The starting design is a nanobody of 124 residues, set against 4a-hydroxytetrahydrobiopterin dehydratase from Alicyclobacillus.

Target sequence: MDTPVIEEVLQEWLQEHRDWSRQDKRIRKRFRFKTFPESIQFVNQVAEIAEEHNHHPFIQIDFRVVTLELTSWHARGITVLDLQLADKYDALVED

Starting nanobody: QVQLVESGGGLVQPGGSLRLSCAASGFTSDNVILAWFRQAPGKEREGVSWLNIRRGSTTYVDSVKDRFTISRHNANNTVYLQMNMLKPEDTAIYYCAAFEFRRTSPRSLLALYWGQGTQVTVSS

Backbone model:
């Protein structure tokens, strides 16, 4: 069950995740890679996480740049699950 | 280990008052938002009021503003929800919740904890 995010939680999360931005009811981050195959590998890793949780981001691939946007359609906005998944996507690149 | 234990629910007539308590313990971070949520029959769980521990700020949704007061006992991390002028539409299971930004490297991760809930029924 998706827990609706209260506004103060979202603001606190964004303060600690400054490379993510908010536009209305979505959070967004651009991930930059050195090569196109690396960007595709990242997308495949994102897809695995999205399938595991049955919750899928918007994915845009512009060569070596991958843009992720997260929202929860049924909740008409950002949920705690969206924020937790964003953490998992960050973990894919931040070892 | 984080534990949230609610108490204080019950049956009350319209216009009456109840005070809910949430005994919260086990946080490893000082960046915690403690919240009351409620879930009425057939409805989604919704936030009602919350308190930012680090900042000391309190927030209320419009439907309970001026009727409900969230507060905190400084010594023991107990959070209260004083509910006045109760209406039949306030009938719900009330849940204590905690949003903890746990310190991890390179940045904090959000953890969500729930209590078991306490029933509030407002009926003639």
């Amino acid at each position: 069950m998706d827990t609706p995010v209260i506004e103060e939680v979202l603001q606190e999360w964004l303060q600690e995740h400054r490379d993510w931005s908010r536009q209305d009811k979505r959070i967004r981050k651009r991930f930059r890679f050195k090569t196109f195959p690396e960007s595709i590998q990242f997308v495949n890793q994102v897809a695995e996480i999205a399938e595991e949780h049955n919750h899928h981001p918007f994915i845009q691939i512009d060569f070596r740049v991958v843009t992720l946007e997260l929202t929860s359609w049924h909740a008409r906005g950002i949920t705690v699950l969206d924020l937790q998944l964003a953490d998992k996507y960050d973990a894919l690149v931040e070892d | 280990q984080v534990q949230l234990v609610e108490s204080g629910g019950g049956l009350v007539q319209p216009g009456g008052s109840l005070r809910l308590s949430c005994a919260a313990s086990g946080f490893t971070s000082d960046n915690v938002i403690l919240a009351w949520f409620r879930q009425a029959p057939g409805k989604e769980r919704e936030g009602v009021s919350w308190l930012n521990i680090r900042r000391g700020s309190t927030t209320y949704v419009d439907s309970v503003k001026d009727r409900f007061t969230i507060s905190r006992h400084n010594a023991n991390n107990t959070v209260y929800l004083q509910m006045n002028m109760l209406k039949p539409e306030d009938t719900a299971i009330y849940y204590c919740a905690a949003f903890e930004f746990r310190r991890t490297s390179p940045r904090s991760l959000l953890a969500l904890y729930w209590g078991q809930g306490t029933q509030v029924t407002v009926s003639s």

Residues are numbered sequentially along each chain, not by an antibody scheme. All structures and binding outcomes here are computed, not measured.

The nanobody lies across two target helices. Its Ile33, Trp50, Phe99, Phe101, Leu110 and Leu112 cover a largely nonpolar patch formed by target Ile6, Val9, Trp13, Val80 and Leu83. At the edges, binder Arg54 and Arg55 pair with target Glu12, and binder Arg107 with target Asp19, Asp90 and Glu94. Each round makes swaps in the best design so far, called the baseline.

## Round 1

The F99L/F101Y variant is predicted to bind much worse. Phe99 spans target Ile6, Val9 and Val80, whereas leucine reaches only Val9. Tyr101 hydrogen-bonds to the target's Val9 backbone but gives up packing against Val9 and Trp13. Both swaps thin the nonpolar contact, which probably explains the drop.

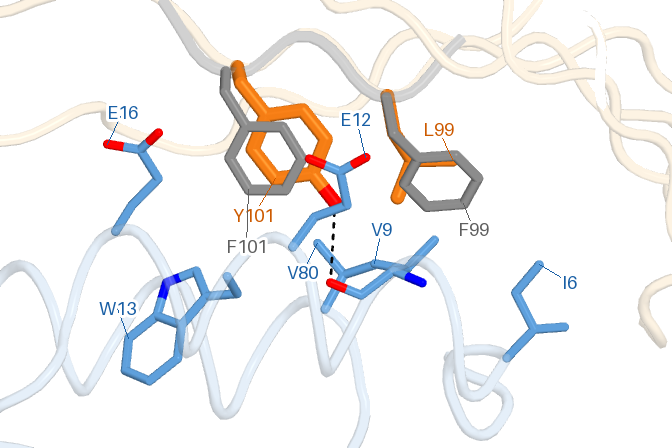
F99L/F101Y near target Ile6, Val9, Trp13 and Val80, with old side chains gray, new ones orange and target residues blue. In every panel, a dashed line is a polar contact in that particular model; only those that persist from model to model count as bonds in the text.

## Round 2

Binding is modelled for N31H/R55F/F101L, which weakens it. His31 hydrogen-bonds to target Glu16 in place of Glu12, Phe55 cannot keep arginine's salt bridge to Glu12, and Leu101 loses Val9. Any of these could contribute.

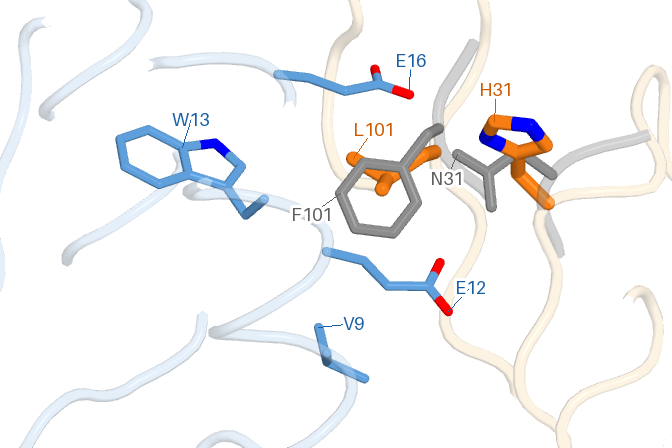
N31H and F101L near target Val9, Glu12, Trp13 and Glu16.

## Round 3

In this binder, I33R/F99S/R107N sharply reduces predicted binding. The variant cannot be placed reliably, so its contacts are unknown. It replaces two nonpolar residues that covered target Val9 and removes an arginine with several acidic partners.

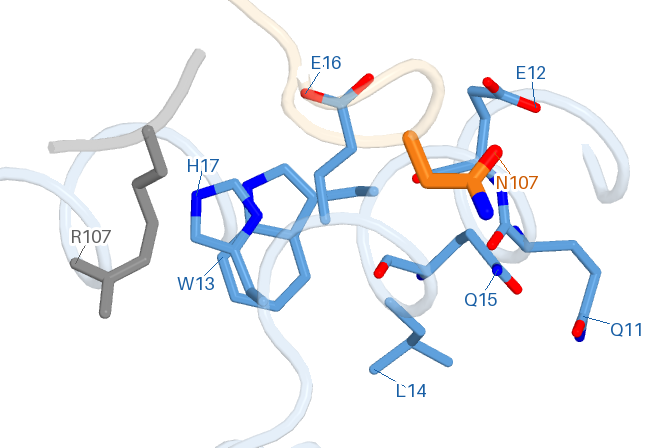
R107N, laid onto the baseline's pose, with target residues Gln11 through His17.

## Round 4

The S57N/P106A variant is expected to bind about as well as the baseline. Asn57 hydrogen-bonds to target Glu8, which serine only grazes, while Ala106 has no lasting contact. Binder Ser108 loses its hydrogen bond to target Glu16, perhaps offsetting the gain. The starting design remains the baseline.

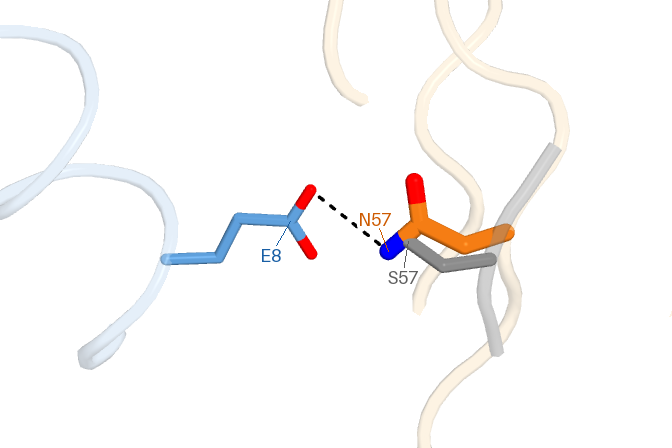
S57N beside target Glu8.

## Round 5

Modelling R54S/L110F shows that it hurts binding. Ser54 loses the salt bridge to target Glu12. Phe110 touches more of the target than leucine does, adding Trp13 and Val80, but binder Phe99 loses Val80 and Leu109 loses Asp87. The larger ring may crowd its neighbours.

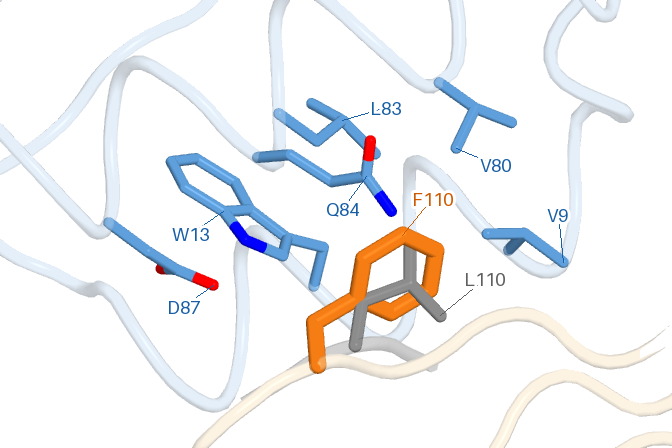
L110F among target Val9, Trp13, Val80, Leu83, Gln84 and Asp87.

## Round 6

Here S57R/P106A boosts predicted binding. Arg57 packs against target Glu8 and forms a salt bridge with it, while Ala106 only brushes Glu94. This variant differs from that of round 4 at position 57 alone, so arginine makes the difference, probably through its reach and positive charge. Both swaps enter the baseline.

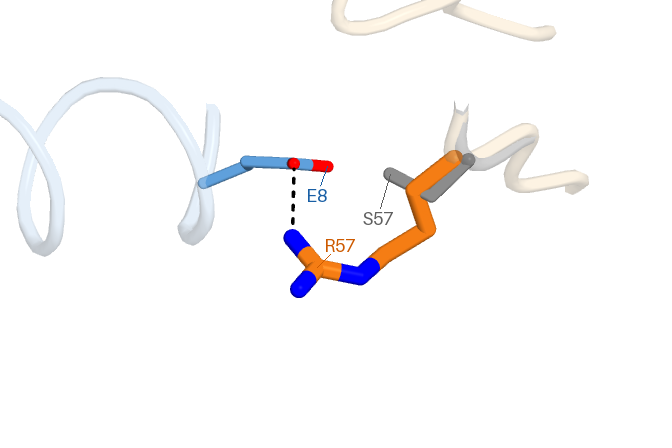
S57R beside target Glu8.

## Round 7

The R54H/S108H variant is predicted to bind worse. In this baseline Arg54 pairs with target Glu16, and the shorter, mostly neutral histidine makes no stable contact. His108 still lies against target Glu16 and His17, though its hydrogen bonding changes. The lost salt bridge is a plausible cause.

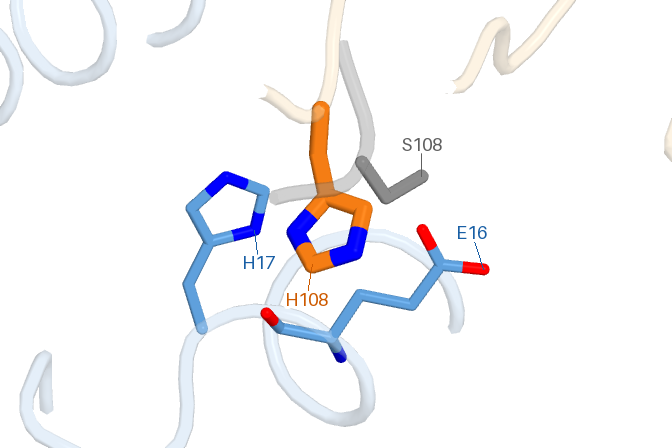
S108H beside target Glu16 and His17.

## Round 8

Binding is computed for I33T/R57Y/L112F, which lowers it. Thr33 keeps target Val9 but loses Glu8, and Tyr57 rests against Glu8 without a salt bridge. Phe112 meets the same target residues as leucine, Thr3 and Val80. Binder Asn52 also loses Glu8, suggesting a weaker hold on that glutamate despite a new hydrogen bond from binder Thr59.

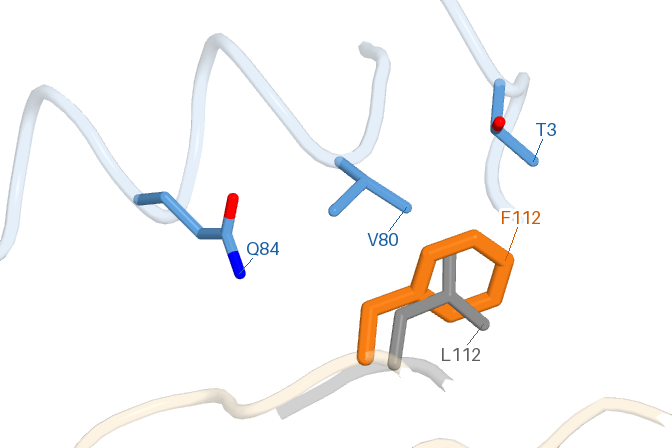
L112F near target Thr3, Val80 and Gln84.

## Round 9

In this binder, F99I/R107K greatly reduces predicted binding. Lys107 keeps the salt bridges to target Asp90 and Glu94 and adds one to Asp19, though it sits near the like-charged Lys29. Ile99, like leucine in round 1, touches only target Val9. The repetition suggests that the phenyl ring is needed to span this patch.

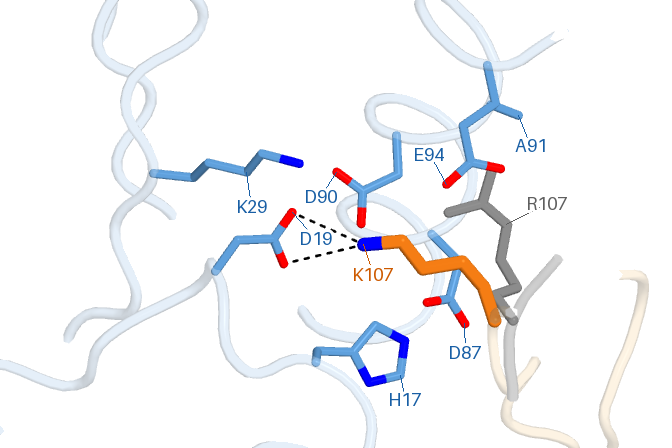
R107K near target Asp19, Lys29, Asp90 and Glu94.

## Round 10

The N31Y/T59K/A111L variant is expected to bind about the same. Tyr31 packs against target Glu12 and Glu16 and hydrogen-bonds to Glu12, while Lys59 and Leu111 stay at the fringe. Binder Phe101 loses target Val9, so gains and losses may cancel. The baseline stands.

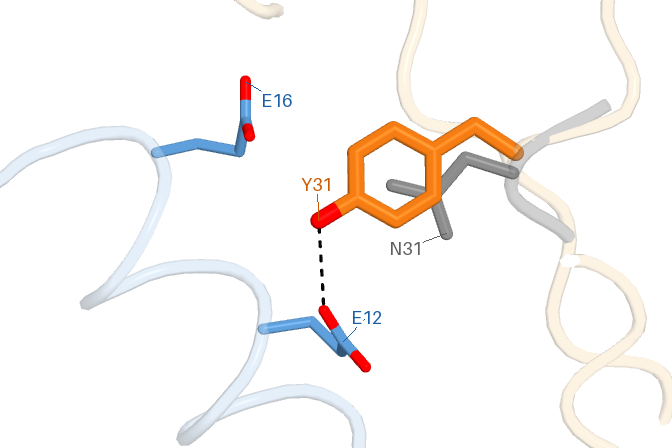
N31Y beside target Glu12 and Glu16.

## Round 11

Binding is modelled for N31I/S108T, which neither helps nor hurts. Ile31 only skims target Glu12 and Glu16, as asparagine does in this baseline. Thr108 keeps the backbone hydrogen bond to target His17 and adds a hydrogen bond to Glu16. Neither swap is carried forward.

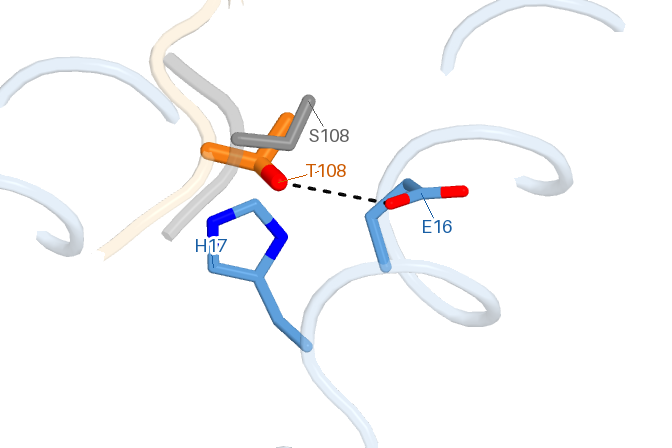
S108T beside target Glu16 and His17.

## Round 12

Here S108T/L109I improves predicted binding. Thr108 again bonds to target Glu16, Ile109 packs against Asp87 as leucine does, and binder Leu110 gains target Trp13. The two β-branched side chains may steady the CDR3 loop. Comparison with round 11 points toward Ile109, but N31I could have masked a benefit of Thr108 there. Both swaps join the baseline.

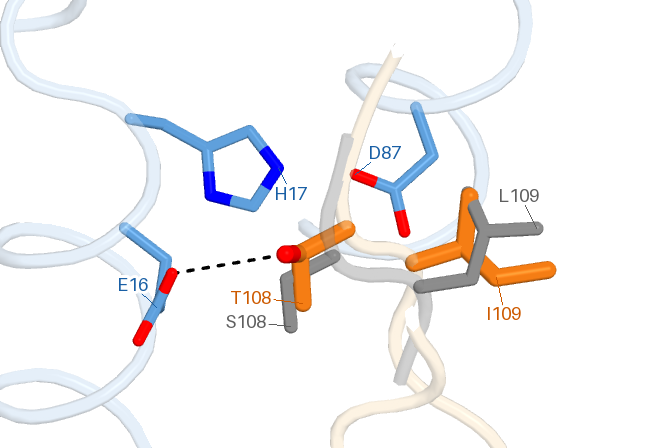
S108T/L109I near target Glu16, His17 and Asp87.

## Round 13

The I33L/L110F variant is predicted to bind far worse. Leu33 loses target Glu12. Phe110 adds packing against target Val80 and Gln84, but its backbone bond to Gln84 goes, and binder Phe101 and Ile109 lose Val9 and Asp87 respectively. As in round 5, the ring seems to gain contact at its neighbours' expense.

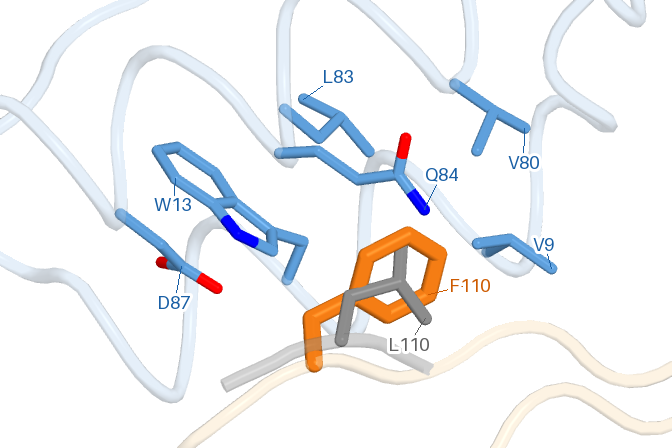
L110F among target Val9, Trp13, Val80, Leu83, Gln84 and Asp87.

## Round 14

Modelling I33R/L112N shows that it badly hurts binding. Arg33 forms salt bridges with target Glu8 and Glu12 but leaves Val9. Asn112 gains a hydrogen bond to target Gln84 and loses Thr3, and binder Arg54 loses Glu16. Polar groups beside the nonpolar patch may cost more to bury than their new bonds repay.

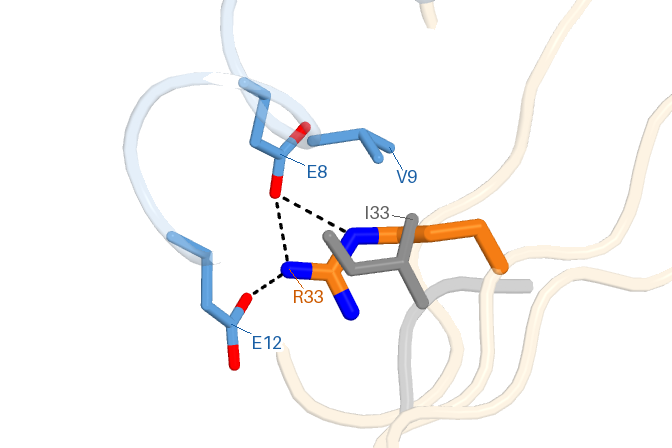
I33R near target Glu8, Val9 and Glu12.

## Round 15

In this binder, W50L/R54N/F101K sharply lowers predicted binding. No trustworthy pose emerges. The swaps remove the ring that covers target Ile6, the charge that pairs with Glu16 and the ring over Val9 and Trp13, and their effects cannot be separated.

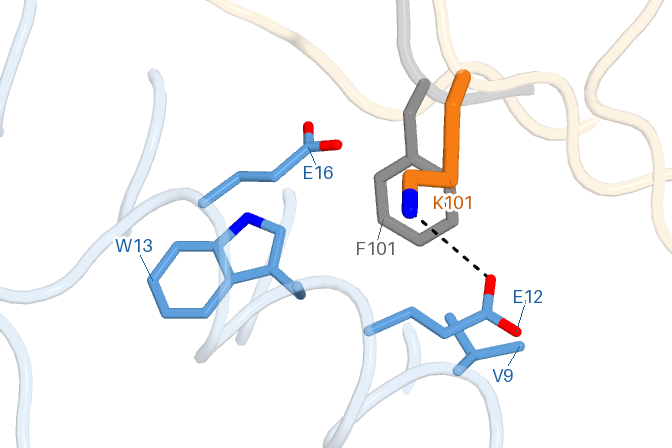
F101K with target Val9, Glu12, Trp13 and Glu16.

## Round 16

The L34M/T104V/L112V variant is predicted to bind better. Positions 34 and 104 have no persistent target contact before or after, and Val112 keeps target Val80 while losing Thr3. These contacts do not explain the gain. The loop may settle differently, since binder Ser105 now hydrogen-bonds to target Glu94 and Arg107 to the Asp87 backbone. All three swaps enter the baseline.

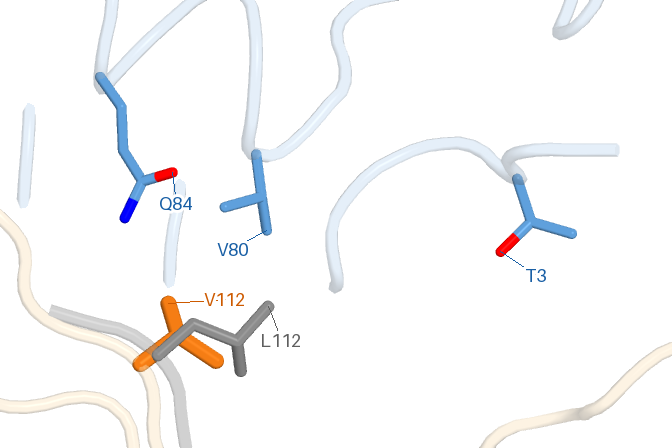
L112V near target Thr3, Val80 and Gln84.

## Round 17

Binding is computed for W50Y/R107A, which weakens it. Tyr50 keeps target Ile6 but loses Glu8. Alanine is too short to replace Arg107, which packs along target Asp90, Ala91 and Glu94, pairs with Glu94 and bonds to the Asp87 backbone. That loss probably matters, though W50Y may share the cost.

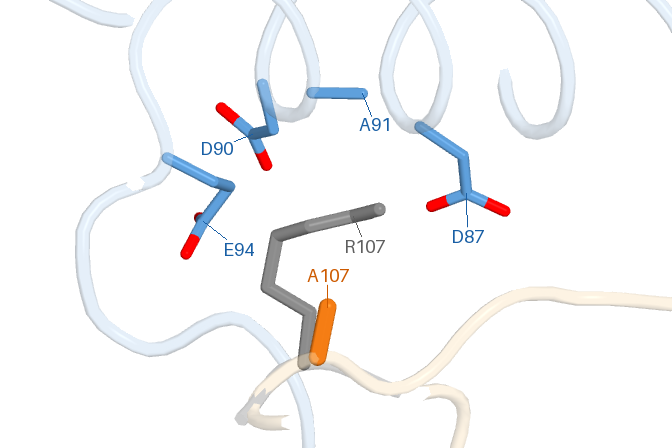
R107A near target Asp87, Asp90, Ala91 and Glu94.

## The resulting design

The best design comes from round 16 and carries L34M/S57R/T104V/P106A/S108T/L109I/L112V. It is predicted to bind far better than the start, and its interface is modelled with confidence.

Final nanobody: QVQLVESGGGLVQPGGSLRLSCAASGFTSDNVIMAWFRQAPGKEREGVSWLNIRRGRTTYVDSVKDRFTISRHNANNTVYLQMNMLKPEDTAIYYCAAFEFRRVSARTILAVYWGQGTQVTVSS

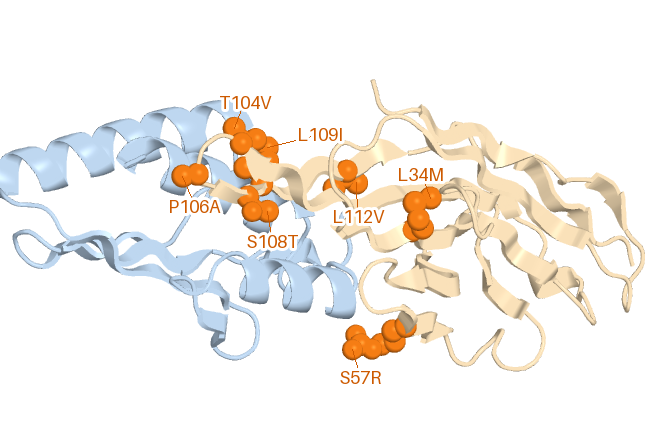
The final complex, with the target pale blue, the binder pale orange and side chains that differ from the start as orange spheres.

## What this target wants

The predictions favor a closely fitted nonpolar centre over target Ile6, Val9, Trp13, Val80 and Leu83. In the binder this means phenylalanine at 99 and 101, tryptophan at 50, isoleucine at 33, leucine at 110 and a compact aliphatic residue such as valine at 112.

Around that centre they favor long, positive side chains facing the target's acids: Arg57 for Glu8, Arg54 and Arg55 for Glu12 and Glu16, and Arg107 for Glu94. Binder Thr108 and Ile109 together suit the edge at target Glu16, His17 and Asp87, while position 31 appears fairly tolerant.

The predictions disfavor shrinking the central rings, enlarging Leu110, putting charge onto the nonpolar patch and removing the rim arginines. Because the swaps come in groups, most of these preferences are inferred from patterns across rounds. A side chain that gains contacts is best judged together with what its neighbours lose.